The target is the leucine-rich repeat-containing N-terminal plant-type domain-containing protein from Citrus unshiu.

Target sequence: MSSILDIRLTNNRLSGELPKNICNYLPYLKALFLDKNMLHGKIPSALSKCKQLQQLNLQFNNLSGAIPKEIGNLTMLKGIYLEYNKLHSEIPHEIANLRI

Starting antibody, heavy chain (H:) then light chain (L:), each numbered sequentially from its first residue: VH: QVQLQESGPGLVKPSETLSLTCTVSGGSISDDNYLWGWIRQPPGKGLEWIGSIFDPERTYYNPSLKSRVTISVDTSKNQFSLKMNSMTAADTAVYYCARADLTYPDRISVGPSDSFGYWGQGTLVTVSS VL: QSALTQPPSVSGAPGQRVAISCTGSSANSGYIFIAHWYQQLPRTAPKLLIYGNDKRPSGVPDRFSGSQSGTSASLVITGLQPEDEADYFCQSADSKINGIVFGTGTKVTVL

A model of the two together, with the target as the first chain:
């Protein structure tokens, strides 16, 4: 599959939903910056399949629903940025327990 | 260095609308690394966030004030503004404009994480007849 | 409404250590993942003192430090000096309002 480590598409007026199968195509992804776009829909729990993910920035979109608890399985995460969306206010305990 | 300056009336009658403008110099209000905010402080009391603007499509408000507040930006003048309807004596406060940095530190951030690094000097607005 | 809870005042003699707590309300989801701290001298605008839990802007002495754990954050001043007499505010998020929230404020008195 692809050896891509970084996707940085900040402020590109992207619309639609996060692909549920992105980690199938990009298994070595370390950084995903899709902030400042027009994305909607839910954060896929399948993002937990990107085992090497260190940075996840989805702020300033129209994402909705709950933050998936499975994101807490991404033990290499150093930064998660989800603010300024339409997400449910509850923050899963599994995410609160991540260490940076 | 970036500087922010509030301008507008110091006295507003009850039920009338407050209009304040923040003029930005030494930087661009269109820079997408920043949010532009309004914060107020009643005399002798704490700080209350009123709202912030990223761009004309993305404005964020304190829910307790949202029904009577509008924040807007004028890129041609490098300014952003606060309009607050239906002023009462409880709205007497020093009003600050401020710039927040959109930084990406190695941190978990699931709620607003902006820090306000640059502030105007503040302008006292008194609501009195 | 919801504010982060801080003690109303703390005091210390020159050279001493003081600590200021900042705690999420039980009425909120309560997590403080990122906290910022401001110093406000009388009749002046607030000044950013600590950002991102533990980082100091240029010009802030290293006797100011911050930390965070769970629903609580702390500002520590070591080697307390007379010019540290000021009001101190924390800031974080309140998930119930999906917005920025400030702490109730702490007056530091230098004896």
């Amino acid at each position: 599959m692809s050896s891509i480590l970084d996707i940085r598409l900040t402020n590109n007026r992207l619309s639609g939903e996060l692909p549920k199968n992105i980690c199938n195509y990009l298994p070595y992804l370390k950084a995903l910056f899709l902030d400042k776009n027009m994305l909607h829909g839910k954060i896929p729990s399948a993002l937990s399949k990107c085992k090497q993910l260190q940075q996840l920035n989805l702020q300033f979109n129209n994402l909705s629903g709950a933050i998936p608890k499975e994101i807490g399985n991404l033990t290499m995460l150093k930064g998660i940025y989800l603010e300024y969306n339409k997400l449910h206010s509850e923050i899963p305990h599994e995410i609160a327990n991540l260490r940076i | 260095q970036v500087q922010l300056q509030e301008s507008g009336p110091g006295l507003v009658k009850p039920s009338e609308t407050l209009s304040l403008t923040c003029t930005v110099s030494g930087g661009s209000i269109s820079d997408d690394n920043y949010l532009w905010g309004w914060i107020r402080q009643p005399p002798g009391k704490g700080l209350e966030w009123i709202g912030s603007i990223f761009d004309p499509e993305r404005t964020y408000y304190n829910p307790s004030l949202k029904s009577r507040v509008t924040i807007s930006v004028d890129t041609s003048k490098n300014q952003f503004s606060l309009k607050m309807n239906s002023m009462t004596a409880a709205d007497t406060a020093v009003y600050y404009c401020a710039r927040a940095d959109l930084t990406y530190p190695d941190r978990i951030s699931v709620g607003p994480s902006d820090s306000f690094g640059y502030w105007g000097q503040g302008t006292l607005v008194t609501v009195s007849s | 409404q919801s504010a982060l809870t801080q003690p109303p005042s703390v005091s210390g003699a020159p050279g001493q250590r003081v600590a200021i707590s900042c705690t999420g309300s039980s009425a909120n989801s309560g997590y403080i993942f990122i906290a910022h701290w401001y110093q406000q001298l009388p009749r002046t605008a607030p000044k950013l003192l600590i950002y991102g839990n533990d980082k100091r802007p240029s010009g802030v002495p290293d006797r100011f430090s911050g930390s965070q754990s769970g629903t609580s954050a702390s500002l520590v001043i070591t080697g307390l000096q007379p010019e540290d007499e000021a009001d101190y505010f924390c800031q974080s998020a309140d998930s119930k309002i999906n917005g920025i929230v400030f702490g109730t404020g702490t007056k530091v008195t230098v004896l």

All structures and outcomes here are computed estimates of interface quality; none has been tested by experiment.

Q: The incumbent is the starting antibody. In its second heavy-chain loop, CDR-H2, H:Arg58 lies along target Lys36 and Phe60 and its side chain hydrogen-bonds to the backbone of target Asn37 and Phe60. Nearby, H:Tyr60 rests against target Phe60 and Tyr84. What do methionine in place of H:Arg58 and leucine in place of H:Tyr60 do together?

A: Predicted affinity falls sharply, and the incumbent stays. The model gives no trustworthy placement for this mutant, so its new contacts cannot be read. One likely factor is that methionine cannot form the side-chain hydrogen bonds arginine made, though the pair does not show which replacement matters more.

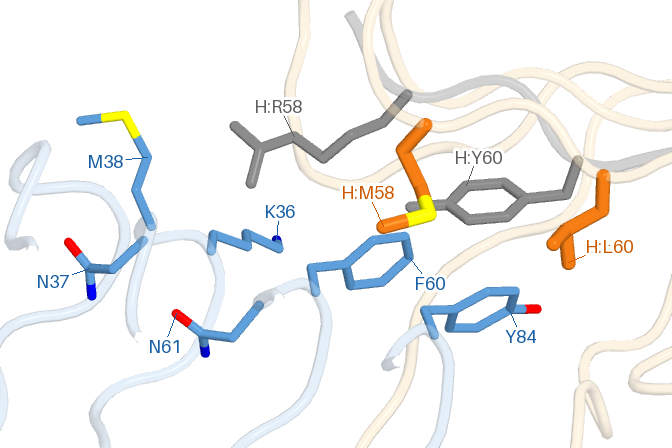
Methionine in place of H:Arg58 and leucine in place of H:Tyr60, near target Lys36, Asn37, Phe60 and Tyr84; the old side chains are gray, the new ones orange and the target's residues blue. Dashes in these pictures mark polar contacts in a single prediction; the discussion ignores those that don't recur across predictions.

Q: H:Ser109 sits in CDR-H3, the third heavy-chain loop. Its backbone pairs with the backbone of target Ile80 and Leu82, while its side chain hydrogen-bonds to target Glu83. What does arginine in place of H:Ser109 do?

A: Predicted binding is essentially unchanged, so the incumbent stays. The backbone pairing survives, and the arginine forms a salt bridge with target Glu83. Opposite charges suit each other here, but the new bridge replaces an existing hydrogen bond, which may be why little is gained.

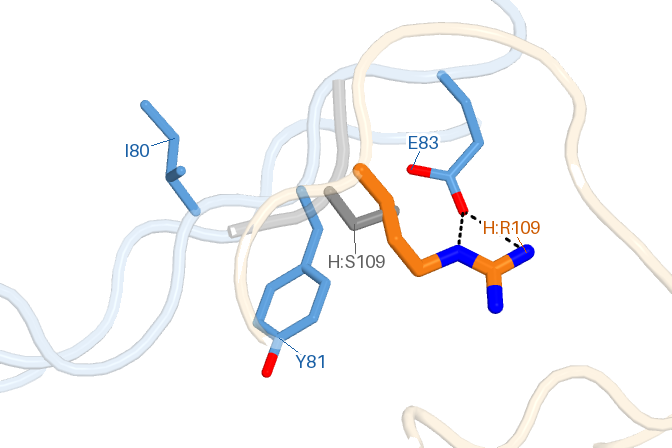
Arginine in place of H:Ser109, near target Ile80, Tyr81 and Glu83.

Q: Three replacements now come together: threonine in place of H:Tyr60, tryptophan in place of H:Tyr104, and tyrosine in place of H:Ile108. H:Tyr60 touches target Phe60 and Tyr84. In CDR-H3, H:Tyr104 hydrogen-bonds to target Gln59 and leans on Tyr81, while H:Ile108 meets target Leu98. How does the mutant fare?

A: It is predicted to impair binding, and the incumbent is kept. Threonine reaches only target Tyr84, tryptophan finds no lasting partner, and the new tyrosine settles against target Lys78. A backbone hydrogen bond from H:Arg107 to target Ile80 also disappears. Lost contacts probably explain the decline, but the blame cannot be divided among the three.

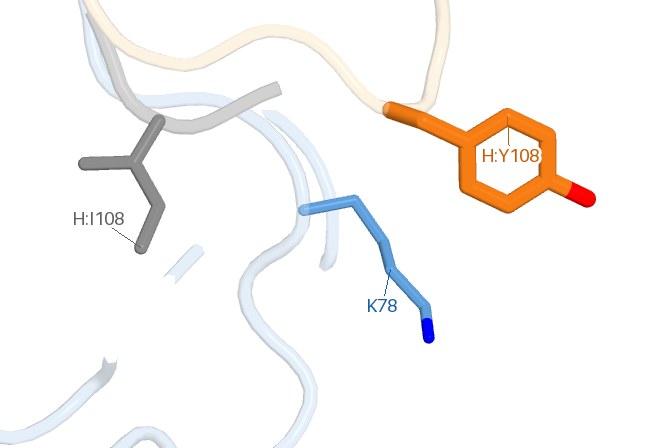
Tyrosine in place of H:Ile108, near target Lys78, with the old binder laid onto the new pose.

Q: What if leucine replaces H:Arg58, with its two hydrogen bonds to target backbone, while leucine also replaces L:Asn98, a residue of the third light-chain loop (CDR-L3) that only grazes target Asn85?

A: The modelled interface deteriorates badly; the incumbent holds. Again no reliable pose emerges, so there are no new contacts to compare. Leucine, like methionine, cannot hydrogen-bond through its side chain, which may contribute, although L:Asn98 changed too.

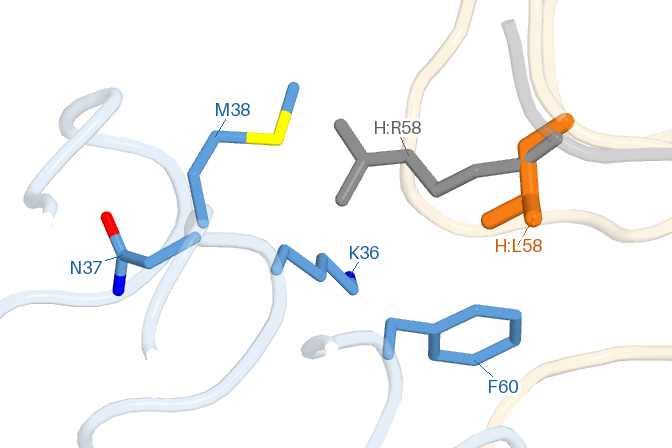
Leucine in place of H:Arg58, near target Lys36, Asn37 and Phe60, with the mutant laid onto the earlier design's pose.

Q: H:Asp106, in CDR-H3, makes only glancing contact with target Tyr81. Does glutamate in place of H:Asp106, with the same charge on a longer side chain, change anything?

A: Not noticeably: predicted affinity stays level, and the replacement is not carried forward. Glutamate now lies against target Lys78. The extra length probably allows that contact, yet it brings no visible benefit.

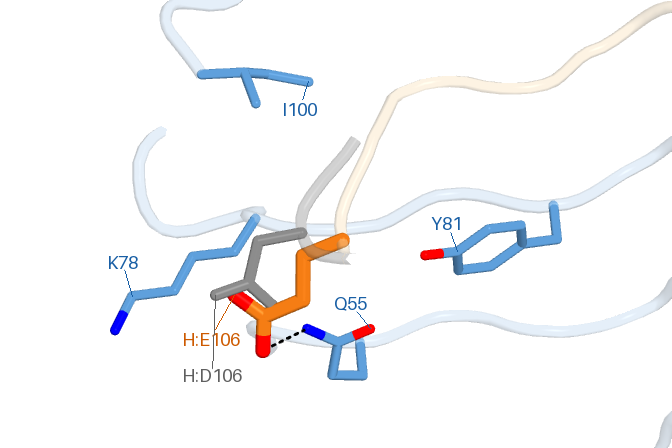
Glutamate in place of H:Asp106, near target Lys78 and Tyr81.

Q: Consider glutamate in place of H:Asp32, tyrosine in place of H:Val110 and tyrosine in place of L:Ser95. H:Asp32, in CDR-H1, hydrogen-bonds to target Asn11 and, through its backbone, to Lys36. H:Val110 nestles against target Leu82 and Ile91, and L:Ser95 skims target Ser89. What does the trio do?

A: Predicted affinity falls, so the incumbent remains. H:Glu32 keeps the backbone bond to target Lys36 but loses Asn11. H:Tyr110 shifts to target Ile95 and Ala96, and L:Tyr95 reaches Ile91. Tyrosine may be too bulky for the place valine filled, but three simultaneous changes leave that unproven.

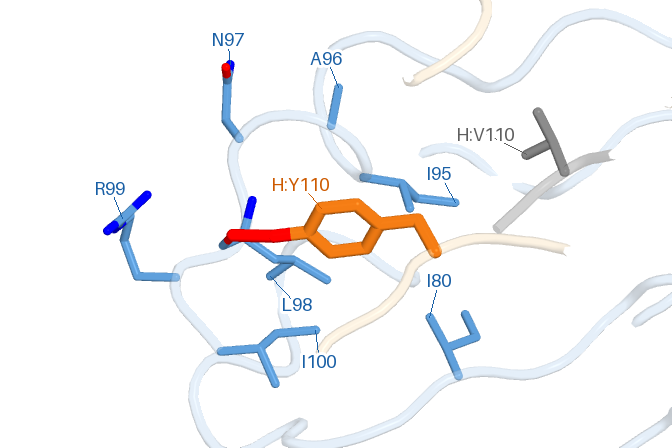
Tyrosine in place of H:Val110, near target Ile95 and Ala96, with the old binder laid onto the new pose.

Q: L:Tyr31, in CDR-L1, lies against target Ile91 and Ala96. What happens with alanine in place of L:Tyr31?

A: The prediction barely moves, and the incumbent keeps its tyrosine. Alanine still touches target Ala96 but is too short to keep Ile91. The large ring therefore seems to contribute little here.

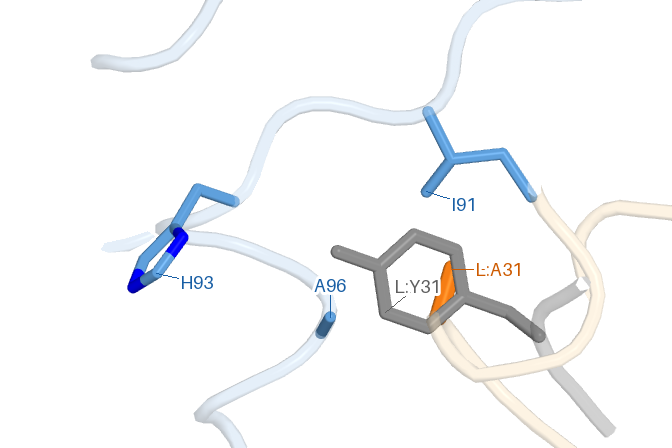
Alanine in place of L:Tyr31, near target Ile91 and Ala96.

Q: L:Ser95 only skims target Ser89. Can arginine in place of L:Ser95 make more of this edge?

A: It makes more contacts but no better prediction; the two designs come out level, and the incumbent stays. The arginine side chain hydrogen-bonds to the backbone of target His88 and Ser89. Holding a long, flexible side chain in place may cost about as much as those bonds return.

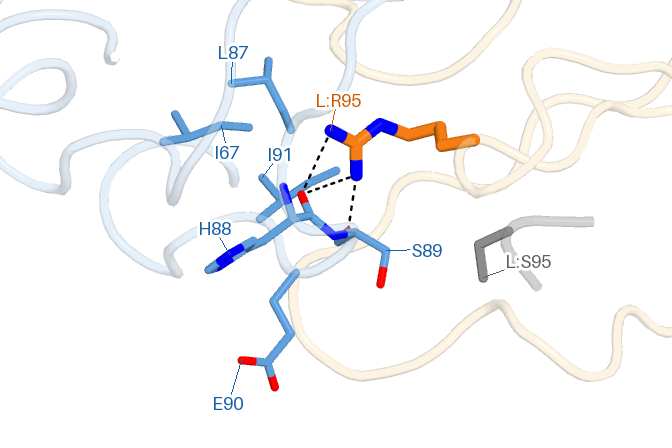
Arginine in place of L:Ser95, near target His88 and Ser89, with the old binder laid onto the new pose.

Q: Next come leucine in place of H:Phe54, histidine in place of H:Arg58 and isoleucine in place of H:Val110. H:Phe54 and H:Arg58 both cover target Lys36 and Phe60, with H:Arg58 also bonding to the backbone of Asn37 and Phe60. H:Val110 fits against Leu82 and Ile91. What is the combined effect?

A: The modelled interface improves, and this mutant becomes the incumbent. H:Leu54 keeps both of its predecessor's contacts. H:His58 keeps the hydrogen bonds to target backbone and also touches Asn37, while H:Ile110 adds target Ile67. The gain may come from preserving polar bonds while extending greasy contact, but no single replacement can claim it.

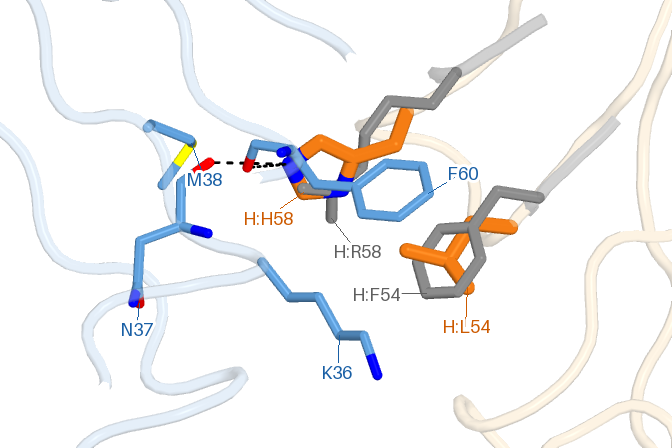
Histidine in place of H:Arg58 and leucine in place of H:Phe54, near target Lys36, Asn37 and Phe60.

Q: From this incumbent, what follows from alanine in place of H:Leu54, which covers target Lys36 and Phe60, together with lysine in place of H:Pro112, which touches Glu83 and Tyr84 from CDR-H3?

A: Predicted affinity drops steeply; both replacements are discarded. H:Ala54 retains only target Phe60, and H:Lys112 retains only Glu83. H:Tyr104 also loses its hydrogen bond to target Gln59. Lost nonpolar surface is a plausible cause, and an opposite charge beside Glu83 evidently does not make up for it.

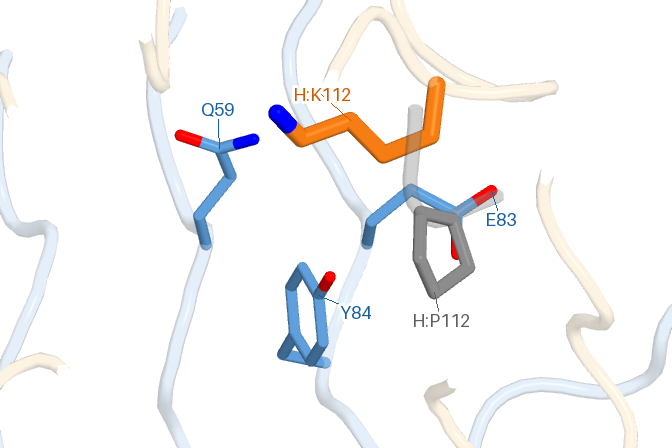
Lysine in place of H:Pro112, near target Glu83 and Tyr84.

Q: How does the incumbent respond to aspartate in place of H:Tyr60, which rests on target Phe60 and Tyr84, combined with tyrosine in place of H:Asp106, which grazes Lys78 and Tyr81?

A: The pair is predicted to impair binding severely, so the incumbent stands. H:Asp60 touches only target Tyr84, and H:Tyr106 merely brushes Tyr81. A small, charged side chain is probably a poor partner for the aromatic ring of target Phe60, though the second replacement clouds the picture.

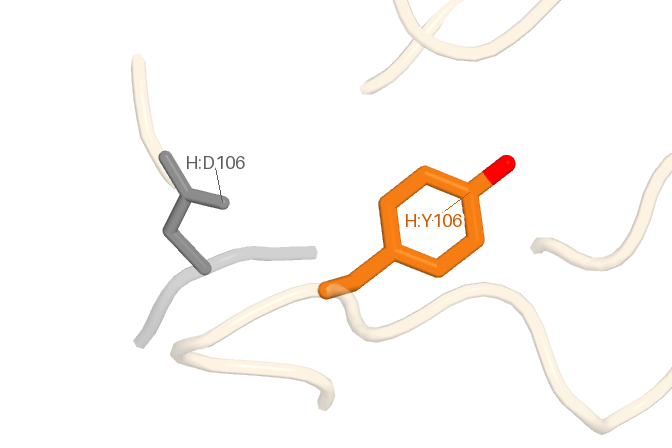
Tyrosine in place of H:Asp106, with no target residue close enough to be drawn.

Q: In CDR-H1, H:Asp32 now forms a salt bridge with target Lys36, alongside its backbone bond there and its side-chain bond to Asn11; H:Leu35 touches target Phe60. What do glycine in place of H:Asp32 and valine in place of H:Leu35 do?

A: Predicted affinity falls by a large margin, and neither is kept. Glycine preserves only the backbone bond to target Lys36, while valine still meets Phe60. Losing the negative charge opposite the lysine is the likeliest factor, but the pair was not separated.

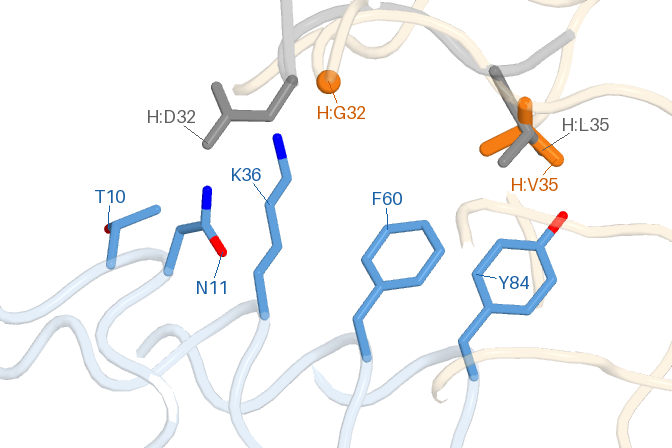
Glycine in place of H:Asp32 and valine in place of H:Leu35, near target Asn11, Lys36 and Phe60.

Q: Arginine in place of H:Ser109 returns, now in the current incumbent. The serine still pairs through its backbone with target Ile80 and Leu82 and hydrogen-bonds to Glu83. Is the result the same as before?

A: No. This time the modelled interface improves, and the mutant is the new incumbent. Yet the arginine's own contacts match those seen earlier, including the salt bridge with target Glu83. The different outcome must depend on the surrounding replacements, in a way the contacts do not explain.

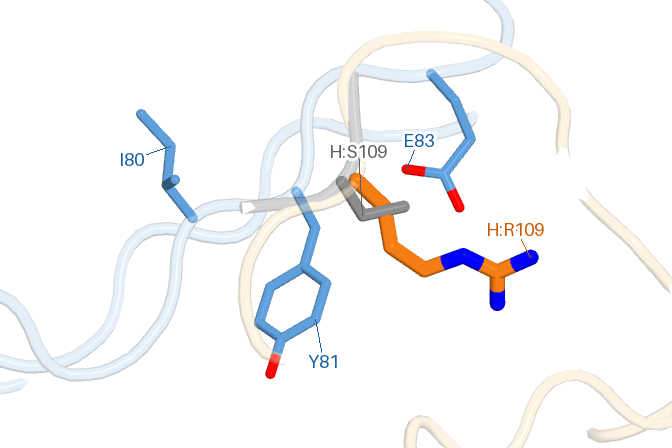
Arginine in place of H:Ser109 in the later incumbent, near target Ile80, Tyr81 and Glu83.

Q: What if tryptophan replaces H:His58, valine replaces H:Arg109 and glycine replaces L:Ser95? The histidine bonds to the backbone of target Asn37 and Phe60, the arginine bridges to Glu83, and the serine skims Ser89.

A: A large predicted loss follows, leaving the incumbent in place. H:Trp58 touches only target Phe60. H:Val109 keeps its backbone pairing but not the salt bridge, and L:Gly95 still just skims Ser89. Losing polar bonds at two positions probably hurts, in proportions that remain unknown.

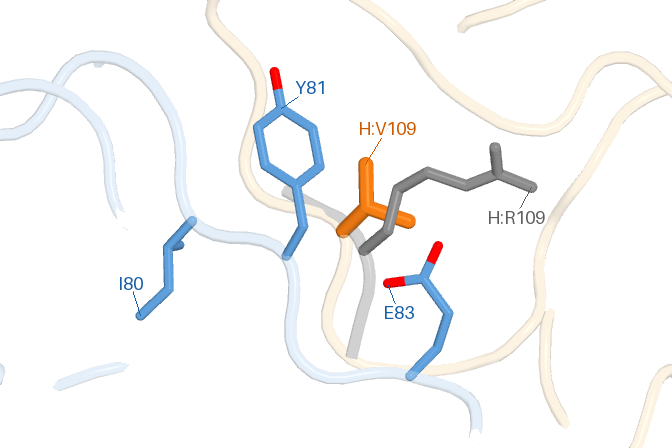
Valine in place of H:Arg109, near target Ile80, Tyr81 and Glu83.

Q: H:Leu102, in CDR-H3, touches target Phe60, and L:Ile100, in CDR-L3, grazes Tyr84. What comes of alanine in place of H:Leu102 and glutamate in place of L:Ile100?

A: The mutant is predicted to improve binding and becomes the incumbent. Locally this is surprising: H:Ala102 has no lasting target contact, and L:Glu100 still only grazes Tyr84. Elsewhere, H:Ile110 regains target Ile67 and Leu82, which may help, but the contacts do not settle the cause.

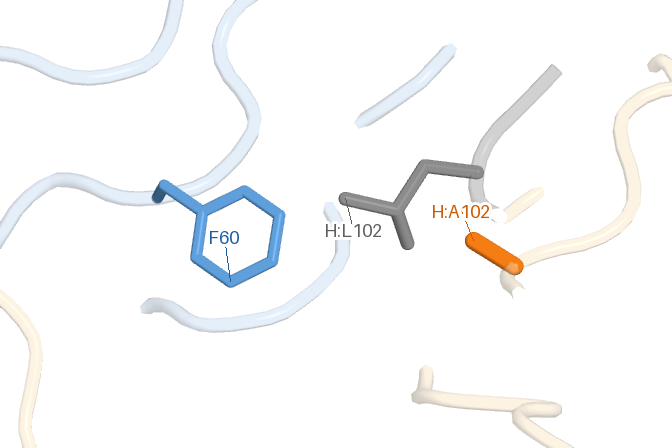
Alanine in place of H:Leu102, near target Phe60.

Q: Histidine in place of H:Tyr60 is tried alone. The tyrosine touches target Phe60 and Tyr84; can a smaller aromatic ring do its work?

A: Apparently not: predicted affinity falls, and tyrosine stays. Histidine keeps target Tyr84 but loses Phe60, probably because its ring is smaller and more polar.

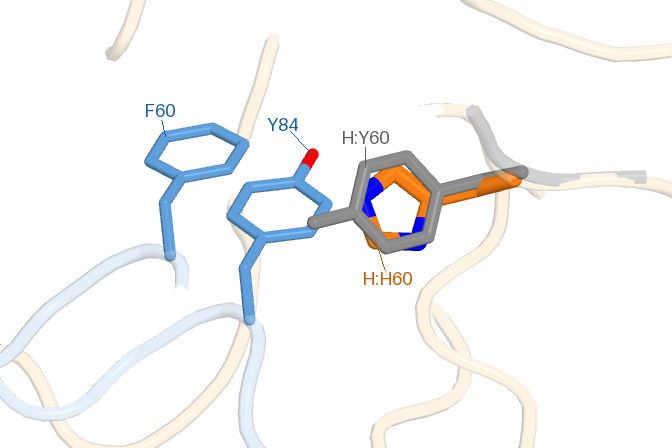
Histidine in place of H:Tyr60, near target Phe60 and Tyr84.

Q: H:Asp31, in CDR-H1, has no steady contact with the target. Does serine in place of H:Asp31 matter?

A: Predicted binding holds level, and the replacement is not adopted. Serine touches nothing either. The neighboring H:Asp32 loses its salt bridge with target Lys36 in this model, without a visible penalty.

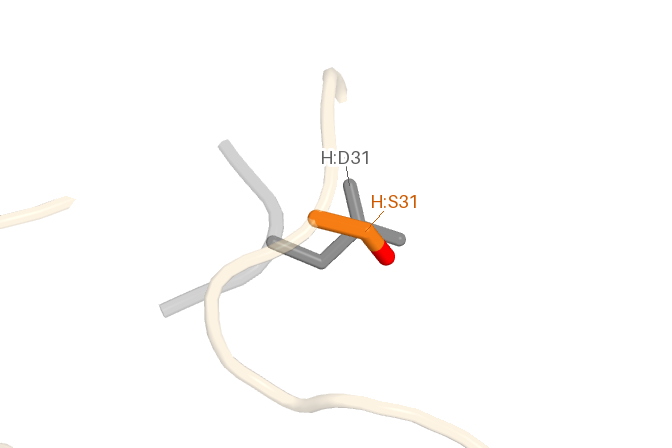
Serine in place of H:Asp31, with no target residue close enough to be drawn.

The overall best is therefore the incumbent carrying H:Leu54, H:His58, H:Ala102, H:Arg109, H:Ile110 and L:Glu100, predicted to be far better than the starting antibody.

Final sequence: VH: QVQLQESGPGLVKPSETLSLTCTVSGGSISDDNYLWGWIRQPPGKGLEWIGSILDPEHTYYNPSLKSRVTISVDTSKNQFSLKMNSMTAADTAVYYCARADATYPDRIRIGPSDSFGYWGQGTLVTVSS VL: QSALTQPPSVSGAPGQRVAISCTGSSANSGYIFIAHWYQQLPRTAPKLLIYGNDKRPSGVPDRFSGSQSGTSASLVITGLQPEDEADYFCQSADSKINGEVFGTGTKVTVL

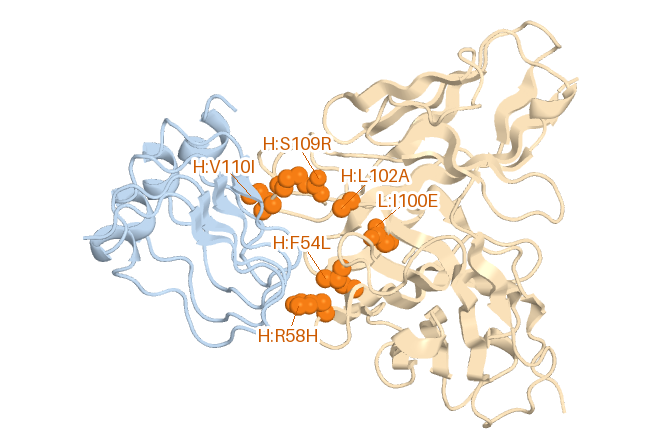
The whole final complex, with the target pale blue, the binder pale orange and the side chains that differ from the start shown as orange spheres.

What does this target want from a binder? The predictions favor a heavy chain that covers target Phe60 and Tyr84 while pairing with the strand around Ile80 to Leu82. The clearest lesson is at H:60: keep tyrosine, since histidine alone weakens the prediction, and the mutants with leucine, threonine or aspartate there also lose. At H:58, favor a side chain that can hydrogen-bond to the backbone of target Asn37 and Phe60. Arginine and histidine do so; methionine, leucine and tryptophan all appear in losing combinations.

Around these, H:54 seems to want a mid-sized nonpolar side chain, and H:110 a compact, branched one such as isoleucine; alanine and tyrosine, respectively, came with losses. An acidic H:Asp32 suits target Lys36, although its salt bridge does not look essential. At H:109, arginine suits target Glu83, but its benefit depends on the rest of the design. These lessons, apart from arginine's at H:109, rest on grouped replacements and stay tentative.

Avoid trading away nonpolar cover over target Phe60 without checking the whole interface: H:Ala102 shows that one such contact can be dispensable. Do not count on extra contacts at the edges either, since changes at H:31, H:106, L:31 and L:95 leave the prediction level when made alone.